# Changing a minibinder against Fe2+ transport system protein A

The target, Fe2+ transport system protein A from Hydrogenophilus thermoluteolus: MIAVTQTHRSVEPSVEQTTQPLWQLAQGASAILAAIEGSDAERLRLLHLGFLPGRRVRMAHHRANHCVVQVGCSRYALAKAVADRIQVVILAGGNEERQ

The starting binder, 93 residues long: DEEDAEDQLIEKIFKFVEELEKVKDPEEKRKIKRKMHDFVRSFARNRKLGEPFKVTFIPEGFNVAVILSFDKDNGVILRFFDFDGGDFEEFQD

Predicted structure:
């Protein structure tokens, strides 16, 4: 009932190992952008396009060679290779391990 | 219906963007950009699009990015980022 009690006060002791490629995010699921792999230039390009660490991302559609994700009010069609370079932290996956 | 149409549009544009990324000749790039813009205009004209549409396309090689937007008030806008050149350009009619 009280959503505040579900906010990450002691949520996930295994969170560090729970980063995963954005591509692996199930359709309909949400996660937090954590890191972008690649050269400094590639990372800056994604940051310029709005992929900022700390933002929430939602997997809208999963297709064979690309996916569509939502970040804020914007949607992004990403090739698999690009989505593999973007690391996310799963929010809901550990929300009940101690609670 | 609307989700199917949106998916078809996104898939078609993604293929154009993949083609655009593979071409180095500026004239061939211009032809691909023109075809893409023509396709989106035709799509928008033949569809009842009441809500704004905006999608950013990022292909495998990450050499380019394309931002497609259109709505009732602003029409079709394609913005091209060419990361190899360190710059970007907006396609204009």
């Amino acid at each position: 009932m009280i959503a505040v009690t579900q906010t990450h006060r002691s949520v996930e002791p295994s969170v560090e190992q729970t980063t995963q490629p954005l591509w692996q995010l199930a359709q309909g699921a949400s996660a937090i952008l954590a890191a972008i792999e690649g050269s400094d230039a590639e990372r800056l390009r994604l940051l310029h396009l709005g992929f900022l660490p700390g933002r929430r991302v939602r997997m809208a559609h999963h297709r064979a060679n690309h996916c569509v994700v939502q970040v804020g009010c914007s949607r992004y069609a990403l090739a698999k290779a690009v989505a593999d370079r973007i690391q996310v932290v799963i929010l809901a996956g550990g929300n009940e391990e101690r609670q | 219906d609307e989700e199917d149409a949106e998916d078809q549009l996104i898939e078609k544009i993604f293929k154009f963007v993949e083609e655009l990324e593979k071409v180095k000749d500026p004239e061939e790039k211009r032809k691909i950009k023109r075809k893409m813009h023509d396709f989106v205009r035709s799509f928008a004209r033949n569809r009842k699009l009441g809500e704004p549409f905006k999608v950013t396309f990022i292909p495998e090689g990450f050499n380019v990015a394309v931002i497609l937007s259109f709505d009732k008030d602003n029409g079709v806008i394609l913005r091209f980022f060419d990361f190899d050149g360190g710059d970007f350009e907006e396609f204009q009619d």

The site centred on a target strand running from Arg75 to Ala79. On one side lay strand residues His61, His66 and Val68, with Arg63 in a loop. On the other, helices supplied Leu46, Leu49 and Val82, bordered by Glu42, Arg45 and Arg85. The binder paired its first strand with the target's through backbone hydrogen bonds from Thr56 and Ile58. Its first helix covered the His66 side, and its loop residues Phe62 and Phe83 reached toward the target's Arg45.

All structures and outcomes here are predictions, with no measured affinities behind them. Each mutant carried three changes to the binder and was compared with the parent sequence, meaning the best design up to that point.

## Glu18Gln/Val55Glu/Ile58Tyr

With Glu18Gln/Val55Glu/Ile58Tyr, predicted binding came out far weaker than for the parent sequence. Ile58 had nestled among the target's Leu49, Leu78 and Val82. Tyrosine kept those contacts and the backbone hydrogen bonds, and even reached Leu46. Glu55 still lay against target Arg75, while Gln18 made no lasting contact and the binder's Glu60 left target Ala81. The contacts do not explain so large a loss, although a bulky, polar-tipped ring may have fitted the hydrophobic patch badly.

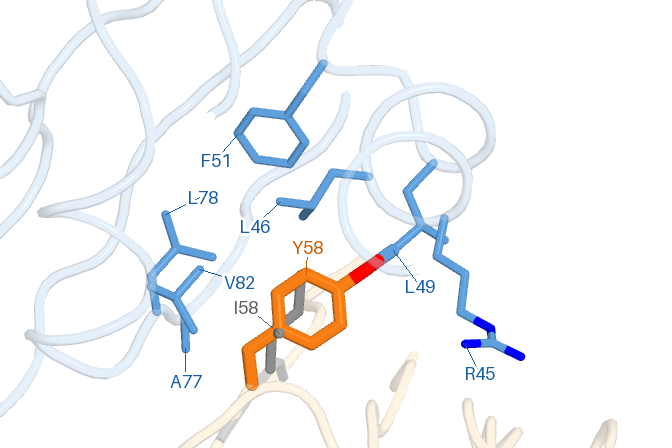
Ile58Tyr near target Leu46, Leu49, Leu78 and Val82, with the old side chain gray, the new one orange and target residues blue. Throughout, dashed lines are the polar contacts of just the one model drawn; the text goes by what most predictions agree on, which may be fewer bonds.

## Asp7Met/Glu60Ser/Phe62Met

Against the parent sequence, Asp7Met/Glu60Ser/Phe62Met was predicted to make a better binder. Position 7, in the first helix, traded a salt bridge with target Arg63 for contact with His61 and Val68. Met62 kept the loop's backbone hydrogen bond to target Arg45 and its contacts with Glu42 and Leu46, and added Val82 and Arg85. Ser60 only grazed the target. Flexible, nonpolar methionines plausibly suited both surfaces, though no single change can take the credit. This mutant became the parent sequence.

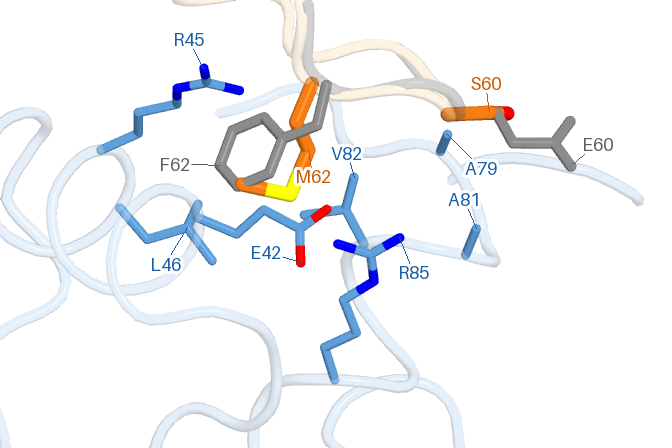
Phe62Met and Glu60Ser beside target Glu42, Arg45, Leu46, Val82 and Arg85.

## Ser42Asp/Lys54Glu/Lys72Thr

In the model, the binder bearing Ser42Asp/Lys54Glu/Lys72Thr held the target about as well as the parent sequence, which was kept. Binder positions 42 and 72 were clear of the interface, and position 54 only brushed target Arg75 with either charge. The binder's Ile10 slipped off target Val68 at no apparent cost.

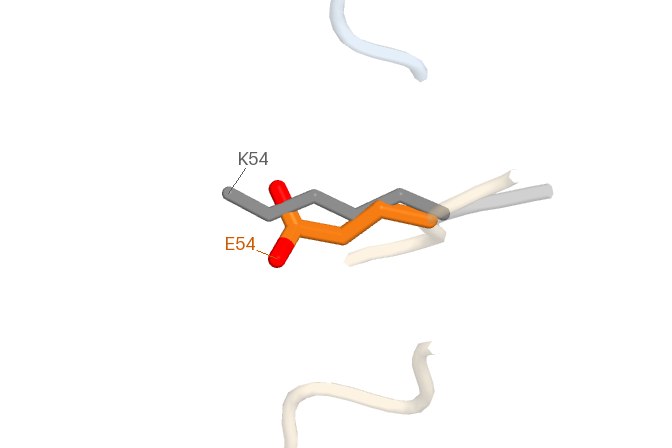
Lys54Glu, with no target residue close enough to be drawn.

## Glu6Lys/Pro59Ser/Ser60Leu

The Glu6Lys/Pro59Ser/Ser60Leu mutant was predicted to engage the target less strongly than the parent sequence did. Lys6 put a positive charge near target Arg75, where there had been a salt bridge. Leu60 gained contact with target Ala79, and the binder's Asn63 hydrogen-bonded to Arg45, but Ile58 lost both Val82 and its backbone bond to Ala79. Replacing the rigid proline and enlarging its neighbour may have loosened the end of the paired strand.

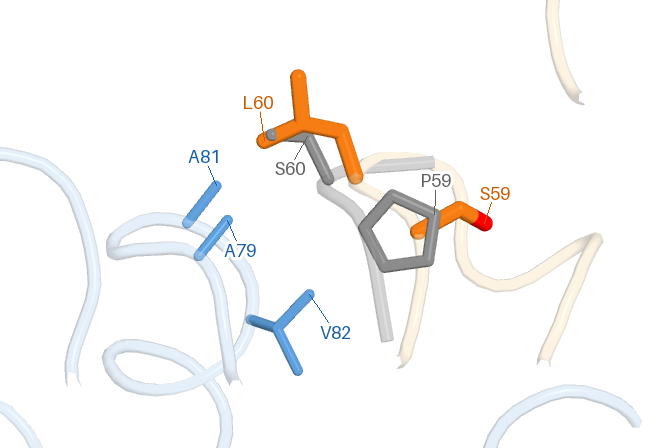
Ser60Leu and Pro59Ser near target Ala79, Ala81 and Val82.

## Glu6Lys/Phe57Leu/Met62Glu

The binder was next changed by Glu6Lys/Phe57Leu/Met62Glu, and what followed in the prediction was impaired binding. The salt bridge from position 6 went again, while Leu57 still covered target Ala77. Glu62 retained none of the methionine's contacts, including the backbone bond to target Arg45. A carboxylate was probably a poor match for the target's Leu46 and Val82, despite the arginines nearby.

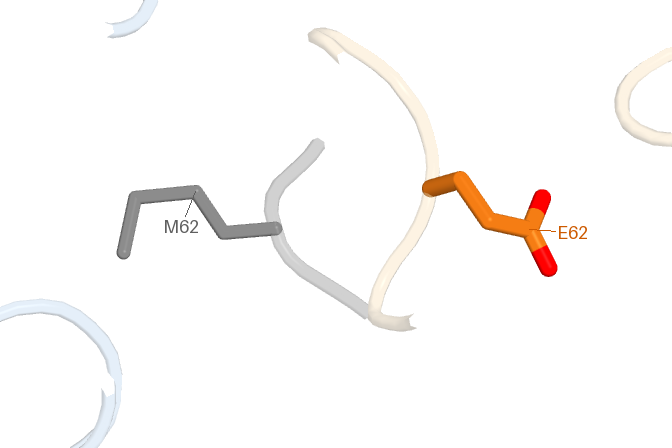
Met62Glu, with the old binder laid onto the new pose and no target residue close enough to be drawn.

## Phe14Glu/Thr56Leu/Ala65Tyr

When it came to Phe14Glu/Thr56Leu/Ala65Tyr, predicted binding got much worse. From the first helix, Phe14 had spanned target His66, Ala77, Leu78 and Ala79, whereas glutamate offered only a hydrogen bond to His66. Leu56 stayed against target Tyr76 but lost the backbone bond to Arg75. Tyr65 made fuller contact with target Leu49, evidently too little to offset the lost nonpolar cover and shorter strand pairing.

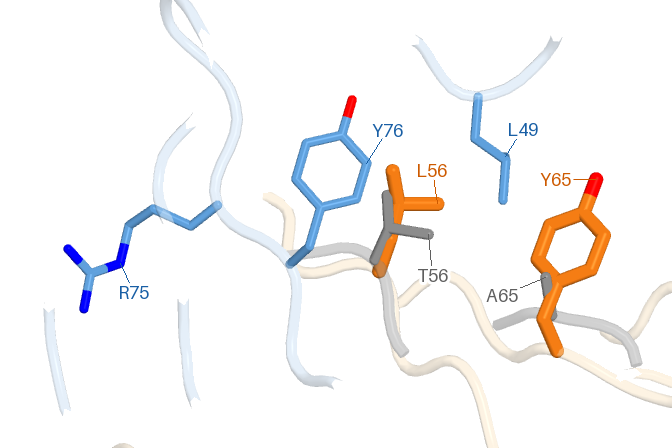
Thr56Leu and Ala65Tyr with target Leu49, Arg75 and Tyr76.

## Glu6Lys/Glu18Asp/Phe53Glu

With Glu6Lys/Glu18Asp/Phe53Glu, computed binding came out about equal to that of the parent sequence, which stayed in place. Lys6 again sat near target Arg75, but this time the binder's Glu53 and Glu3 both formed salt bridges with that arginine, perhaps compensating. Asp18 gave up only a glancing contact with target Ala79.

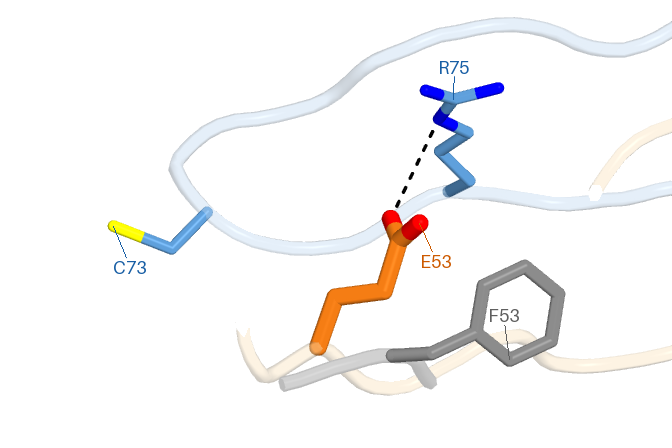
Phe53Glu beside target Cys73 and Arg75.

## Ile58Glu/Met62Phe/Asp84Thr

Against the parent sequence, Ile58Glu/Met62Phe/Asp84Thr was predicted to leave a far poorer binder. The binder shifted on the target, and none of the three new residues held a contact. Position 58 lost its hydrophobic partners and both backbone bonds, and Thr56 came away from target Arg75 and Tyr76. Since the starting design had accommodated Phe62, the likeliest cause was the charge introduced opposite the target's Leu49, Leu78 and Val82.

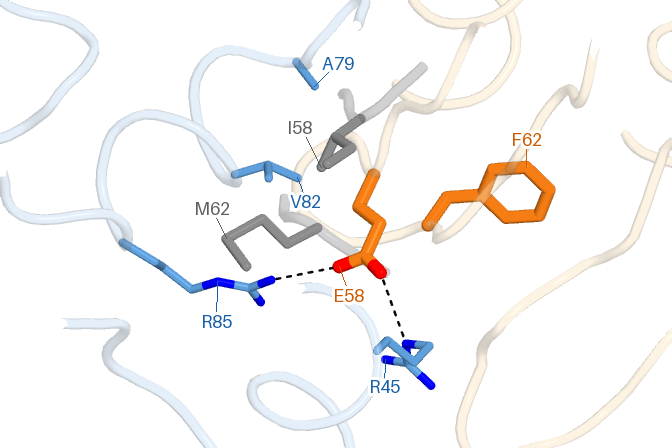
Ile58Glu and Met62Phe near target Arg45, Ala79, Val82 and Arg85, with the old binder laid onto the new pose.

## Phe14Met/Ala65Ser/Arg79Thr

The binder bearing Phe14Met/Ala65Ser/Arg79Thr was modelled as gripping about as well as the parent sequence and was not carried forward. Met14 preserved the contacts with target His66, Ala77 and Leu78, missing only Ala79, which suggested that an aromatic ring was not essential. The binder's Ser65 and Thr79 stood clear of the target. Salt bridges to target Arg63 and Arg75 disappeared, while neighbouring side chains packed a little more extensively.

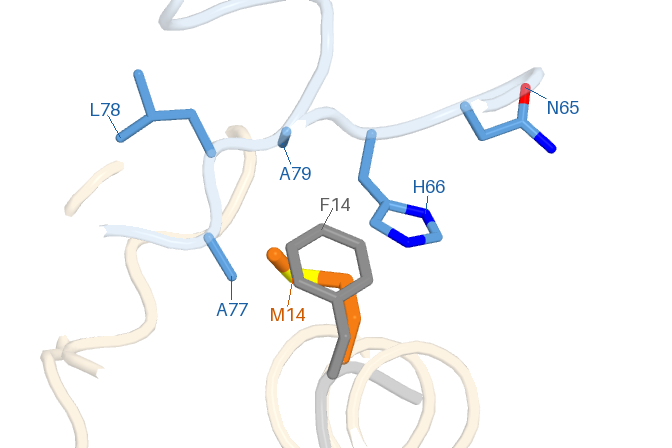
Phe14Met against target His66, Ala77, Leu78 and Ala79.

## Phe14Tyr/Val55Tyr/Ile58Pro

The Phe14Tyr/Val55Tyr/Ile58Pro mutant was predicted to engage the target far less strongly than the parent sequence did. It could not be placed reliably, so there were no new contacts to read. Proline lacks an amide hydrogen and would be expected to disrupt the pairing of position 58 with target Ala77 and Ala79. The two tyrosines may also have crowded the interface.

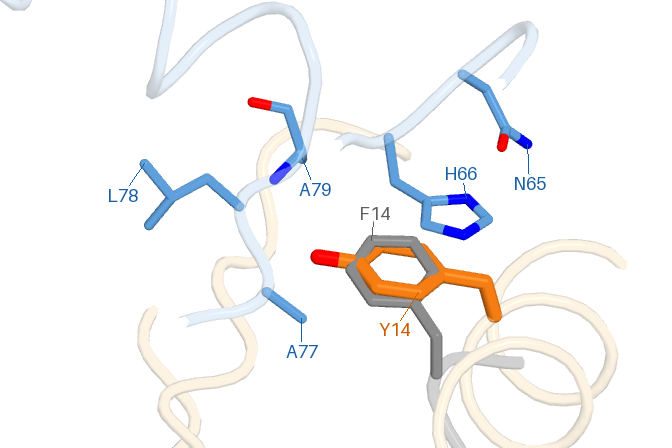
Phe14Tyr with target Asn65, His66, Ala77, Leu78 and Ala79.

## Asp4Glu/Val55Ile/Gly85Thr

After Asp4Glu/Val55Ile/Gly85Thr, the predicted result was enhanced binding. Val55, on the pairing strand, had rested against target Arg75 alone. Isoleucine, one carbon larger and still well suited to a strand, also reached Tyr76 and Ala77. Binder positions 4 and 85 made no lasting contact before or after, so Ile55 was the probable contributor, though it was not tested alone. The binder's Glu11 lost a salt bridge with target Arg63. This mutant became the parent sequence.

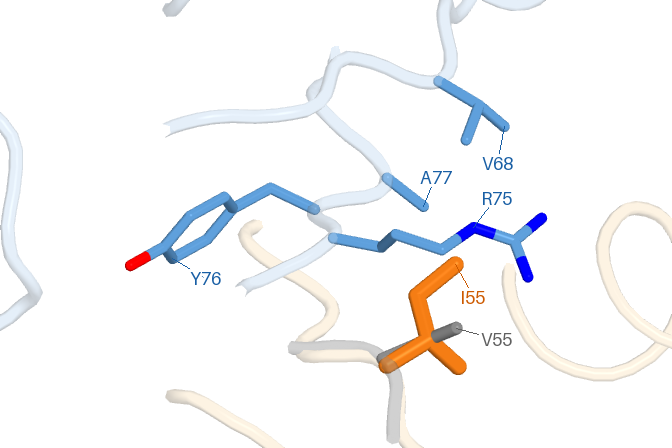
Val55Ile beside target Val68, Arg75, Tyr76 and Ala77.

## Ser60Leu/Asn63Asp/Phe83Ser

As for Ser60Leu/Asn63Asp/Phe83Ser, computed binding fell sharply. Leu60 and Asp63 merely skimmed the target, like the residues they replaced. Phe83 had leaned on target Arg45 and Leu49, and serine reached neither. The binder also lost the salt bridge from Asp84 to Arg45 and the contact from Ile10 to Val68. Removing the ring probably uncovered one edge of the hydrophobic patch, although Leu60 had now appeared in two weakened mutants.

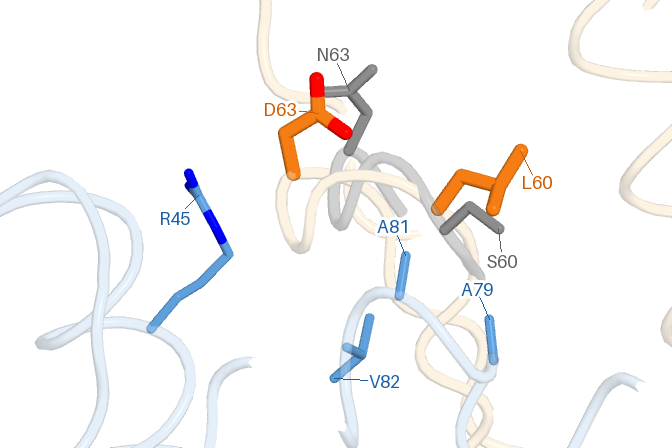
Ser60Leu and Asn63Asp near target Arg45, Ala79, Ala81 and Val82.

## Lys54Glu/Phe70Ile/Phe83Tyr

With Lys54Glu/Phe70Ile/Phe83Tyr, predicted binding roughly matched that of the parent sequence, which was retained. Tyr83 kept a ring against target Arg45, though contact with Leu49 and the salt bridge from the binder's Asp84 both lapsed. Glu54 remained peripheral, Ile70 was away from the interface, and the binder's Ile55 picked up target Val68.

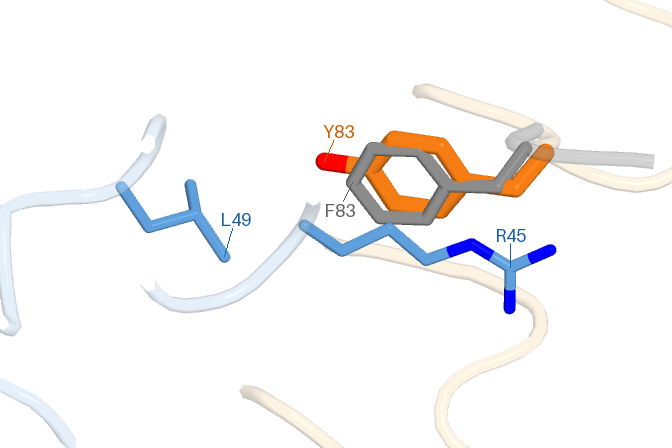
Phe83Tyr with target Arg45 and Leu49.

## Ile10Asn/Glu18Leu/Ile58Thr

Relative to the parent sequence, Ile10Asn/Glu18Leu/Ile58Thr was predicted to give a much poorer binder. Thr58 kept both backbone hydrogen bonds but lost the side-chain contacts with target Leu49, Leu78 and Val82. Asn10 scarcely reached target Val68, where isoleucine had sat, and Leu18 made no stable contact. Strand pairing apparently could not make up for shrinking these two hydrophobic contacts.

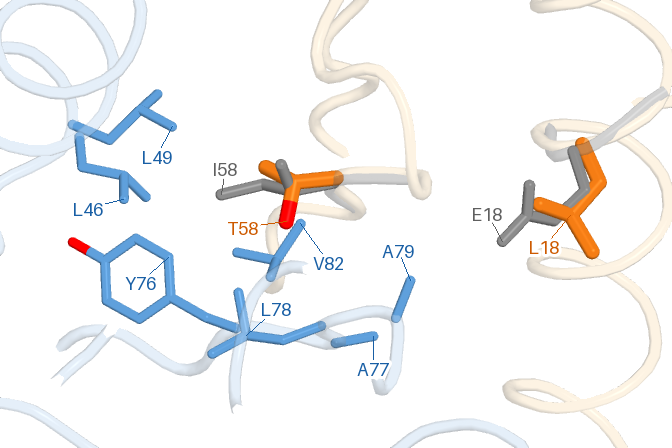
Ile58Thr and Glu18Leu, with target residues including Leu49, Leu78, Ala79 and Val82.

## Phe14Met/Phe70Ile/Phe83Tyr

In the prediction, the binder bearing Phe14Met/Phe70Ile/Phe83Tyr stuck about as well as the parent sequence and did not replace it. Met14 held target His66 and Leu78 and exchanged Ala79 for Ala77. Tyr83 again rested on target Arg45 without Leu49, and Ile70 made no contact. Both interface positions still had large, mostly nonpolar side chains, which presumably sufficed.

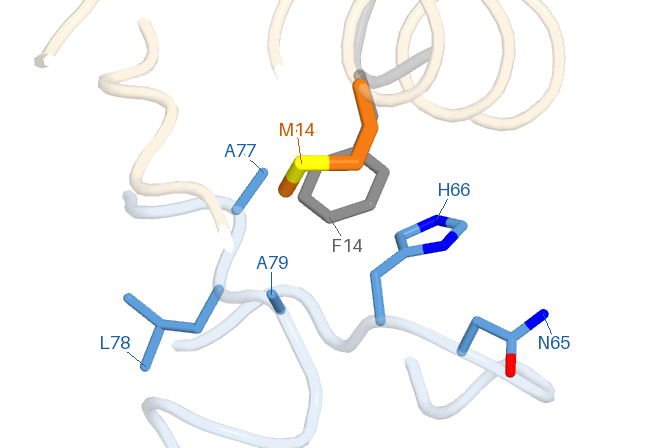
Phe14Met near target Asn65, His66, Ala77, Leu78 and Ala79.

## Glu11Asp/Phe14Lys/Phe57Lys

The Glu11Asp/Phe14Lys/Phe57Lys mutant was computed to engage the target far more weakly than the parent sequence did, and no trustworthy complex emerged. Glu11 had touched target His66, and the two phenylalanines had covered the stretch from Ala77 to Ala79. Two lysines there would probably have meant burying charge against a nonpolar surface on an already arginine-rich site.

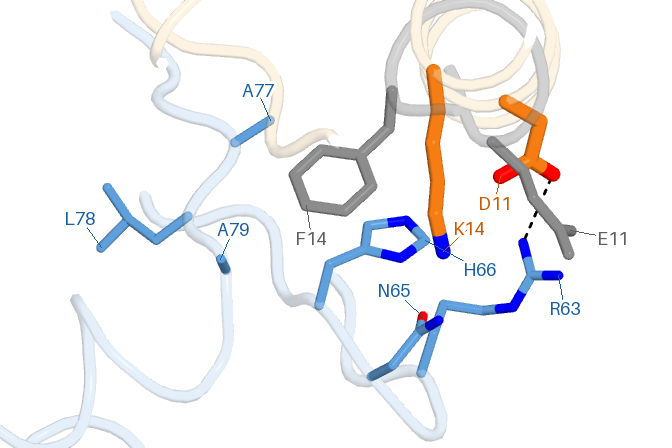
Phe14Lys and Glu11Asp near target Arg63, His66, Ala77, Leu78 and Ala79.

## Phe14Met/Lys54Glu/Phe83Tyr

The changes Phe14Met/Lys54Glu/Phe83Tyr had no appreciable net effect on predicted binding, and the parent sequence stood. Met14 and Tyr83 made the same contacts as before, and Glu54 remained at the fringe of target Arg75. The salt bridge between the binder's Asp84 and target Arg45 was again absent, suggesting that it contributed little.

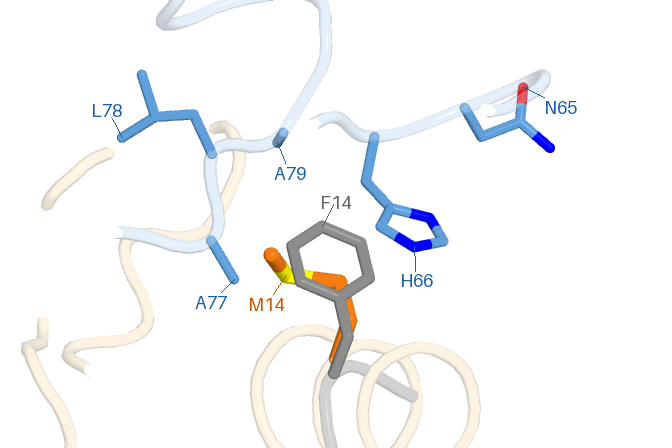
Phe14Met beside target His66, Ala77, Leu78 and Ala79.

## Glu18Met/Phe53Leu/Phe57Asp

When it came to Glu18Met/Phe53Leu/Phe57Asp, predicted binding got far worse, and the binder's placement was uncertain. Positions 18 and 53 had been marginal to the interface and had tolerated earlier changes, so suspicion fell on Asp57. It replaced a ring over target Ala77 with a small charged group that is also poorly suited to a strand.

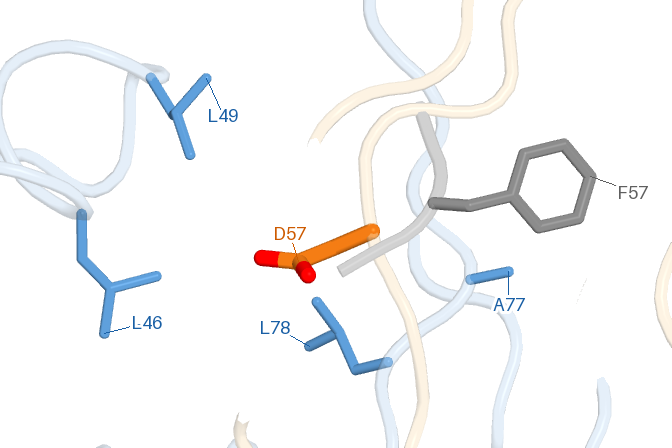
Phe57Asp laid onto the earlier design's pose, with target Leu46, Leu49, Ala77 and Leu78.

## What the target wants from a binder

The best design carried Asp4Glu/Asp7Met/Val55Ile/Glu60Ser/Phe62Met/Gly85Thr. It had a confidently modelled interface and was predicted to bind better than the starting design.

Its sequence: DEEEAEMQLIEKIFKFVEELEKVKDPEEKRKIKRKMHDFVRSFARNRKLGEPFKITFIPSGMNVAVILSFDKDNGVILRFFDFDTGDFEEFQD

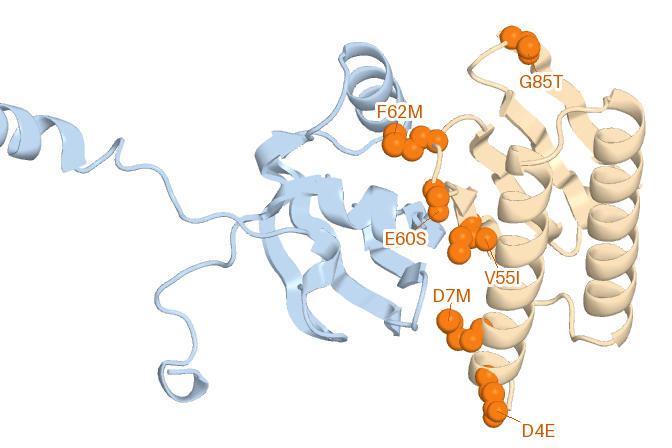
The final complex, with the target pale blue, the binder pale orange and the side chains that differ from the start as orange spheres.

The predictions favored a binder strand paired with the target's Arg75 to Ala79 through Thr56 and Ile58, with nonpolar side chains on either side. Isoleucine was preferred at binder position 58, facing target Leu49, Leu78 and Val82: every mutant with tyrosine, glutamate, proline or threonine there fared far worse, though always alongside other changes. Along the same strand, the preferred residues were Ile55, reaching target Arg75 to Ala77, and Phe57, covering Ala77.

In the binder's first helix, the predictions favored phenylalanine or methionine at 14, over target His66 and Leu78, with Met7 and Ile10 toward Val68. In its loops they favored Met62, near target Leu46 and Val82, and an aromatic ring at 83 against Arg45, either phenylalanine or tyrosine.

Individual salt bridges at the rim seemed dispensable, despite the target's many arginines. What the predictions argued against was charge at binder positions 14, 57, 58 or 62, small polar residues at 10, 58 or 83, possibly leucine at 60, and anything that disturbed the backbone pairing.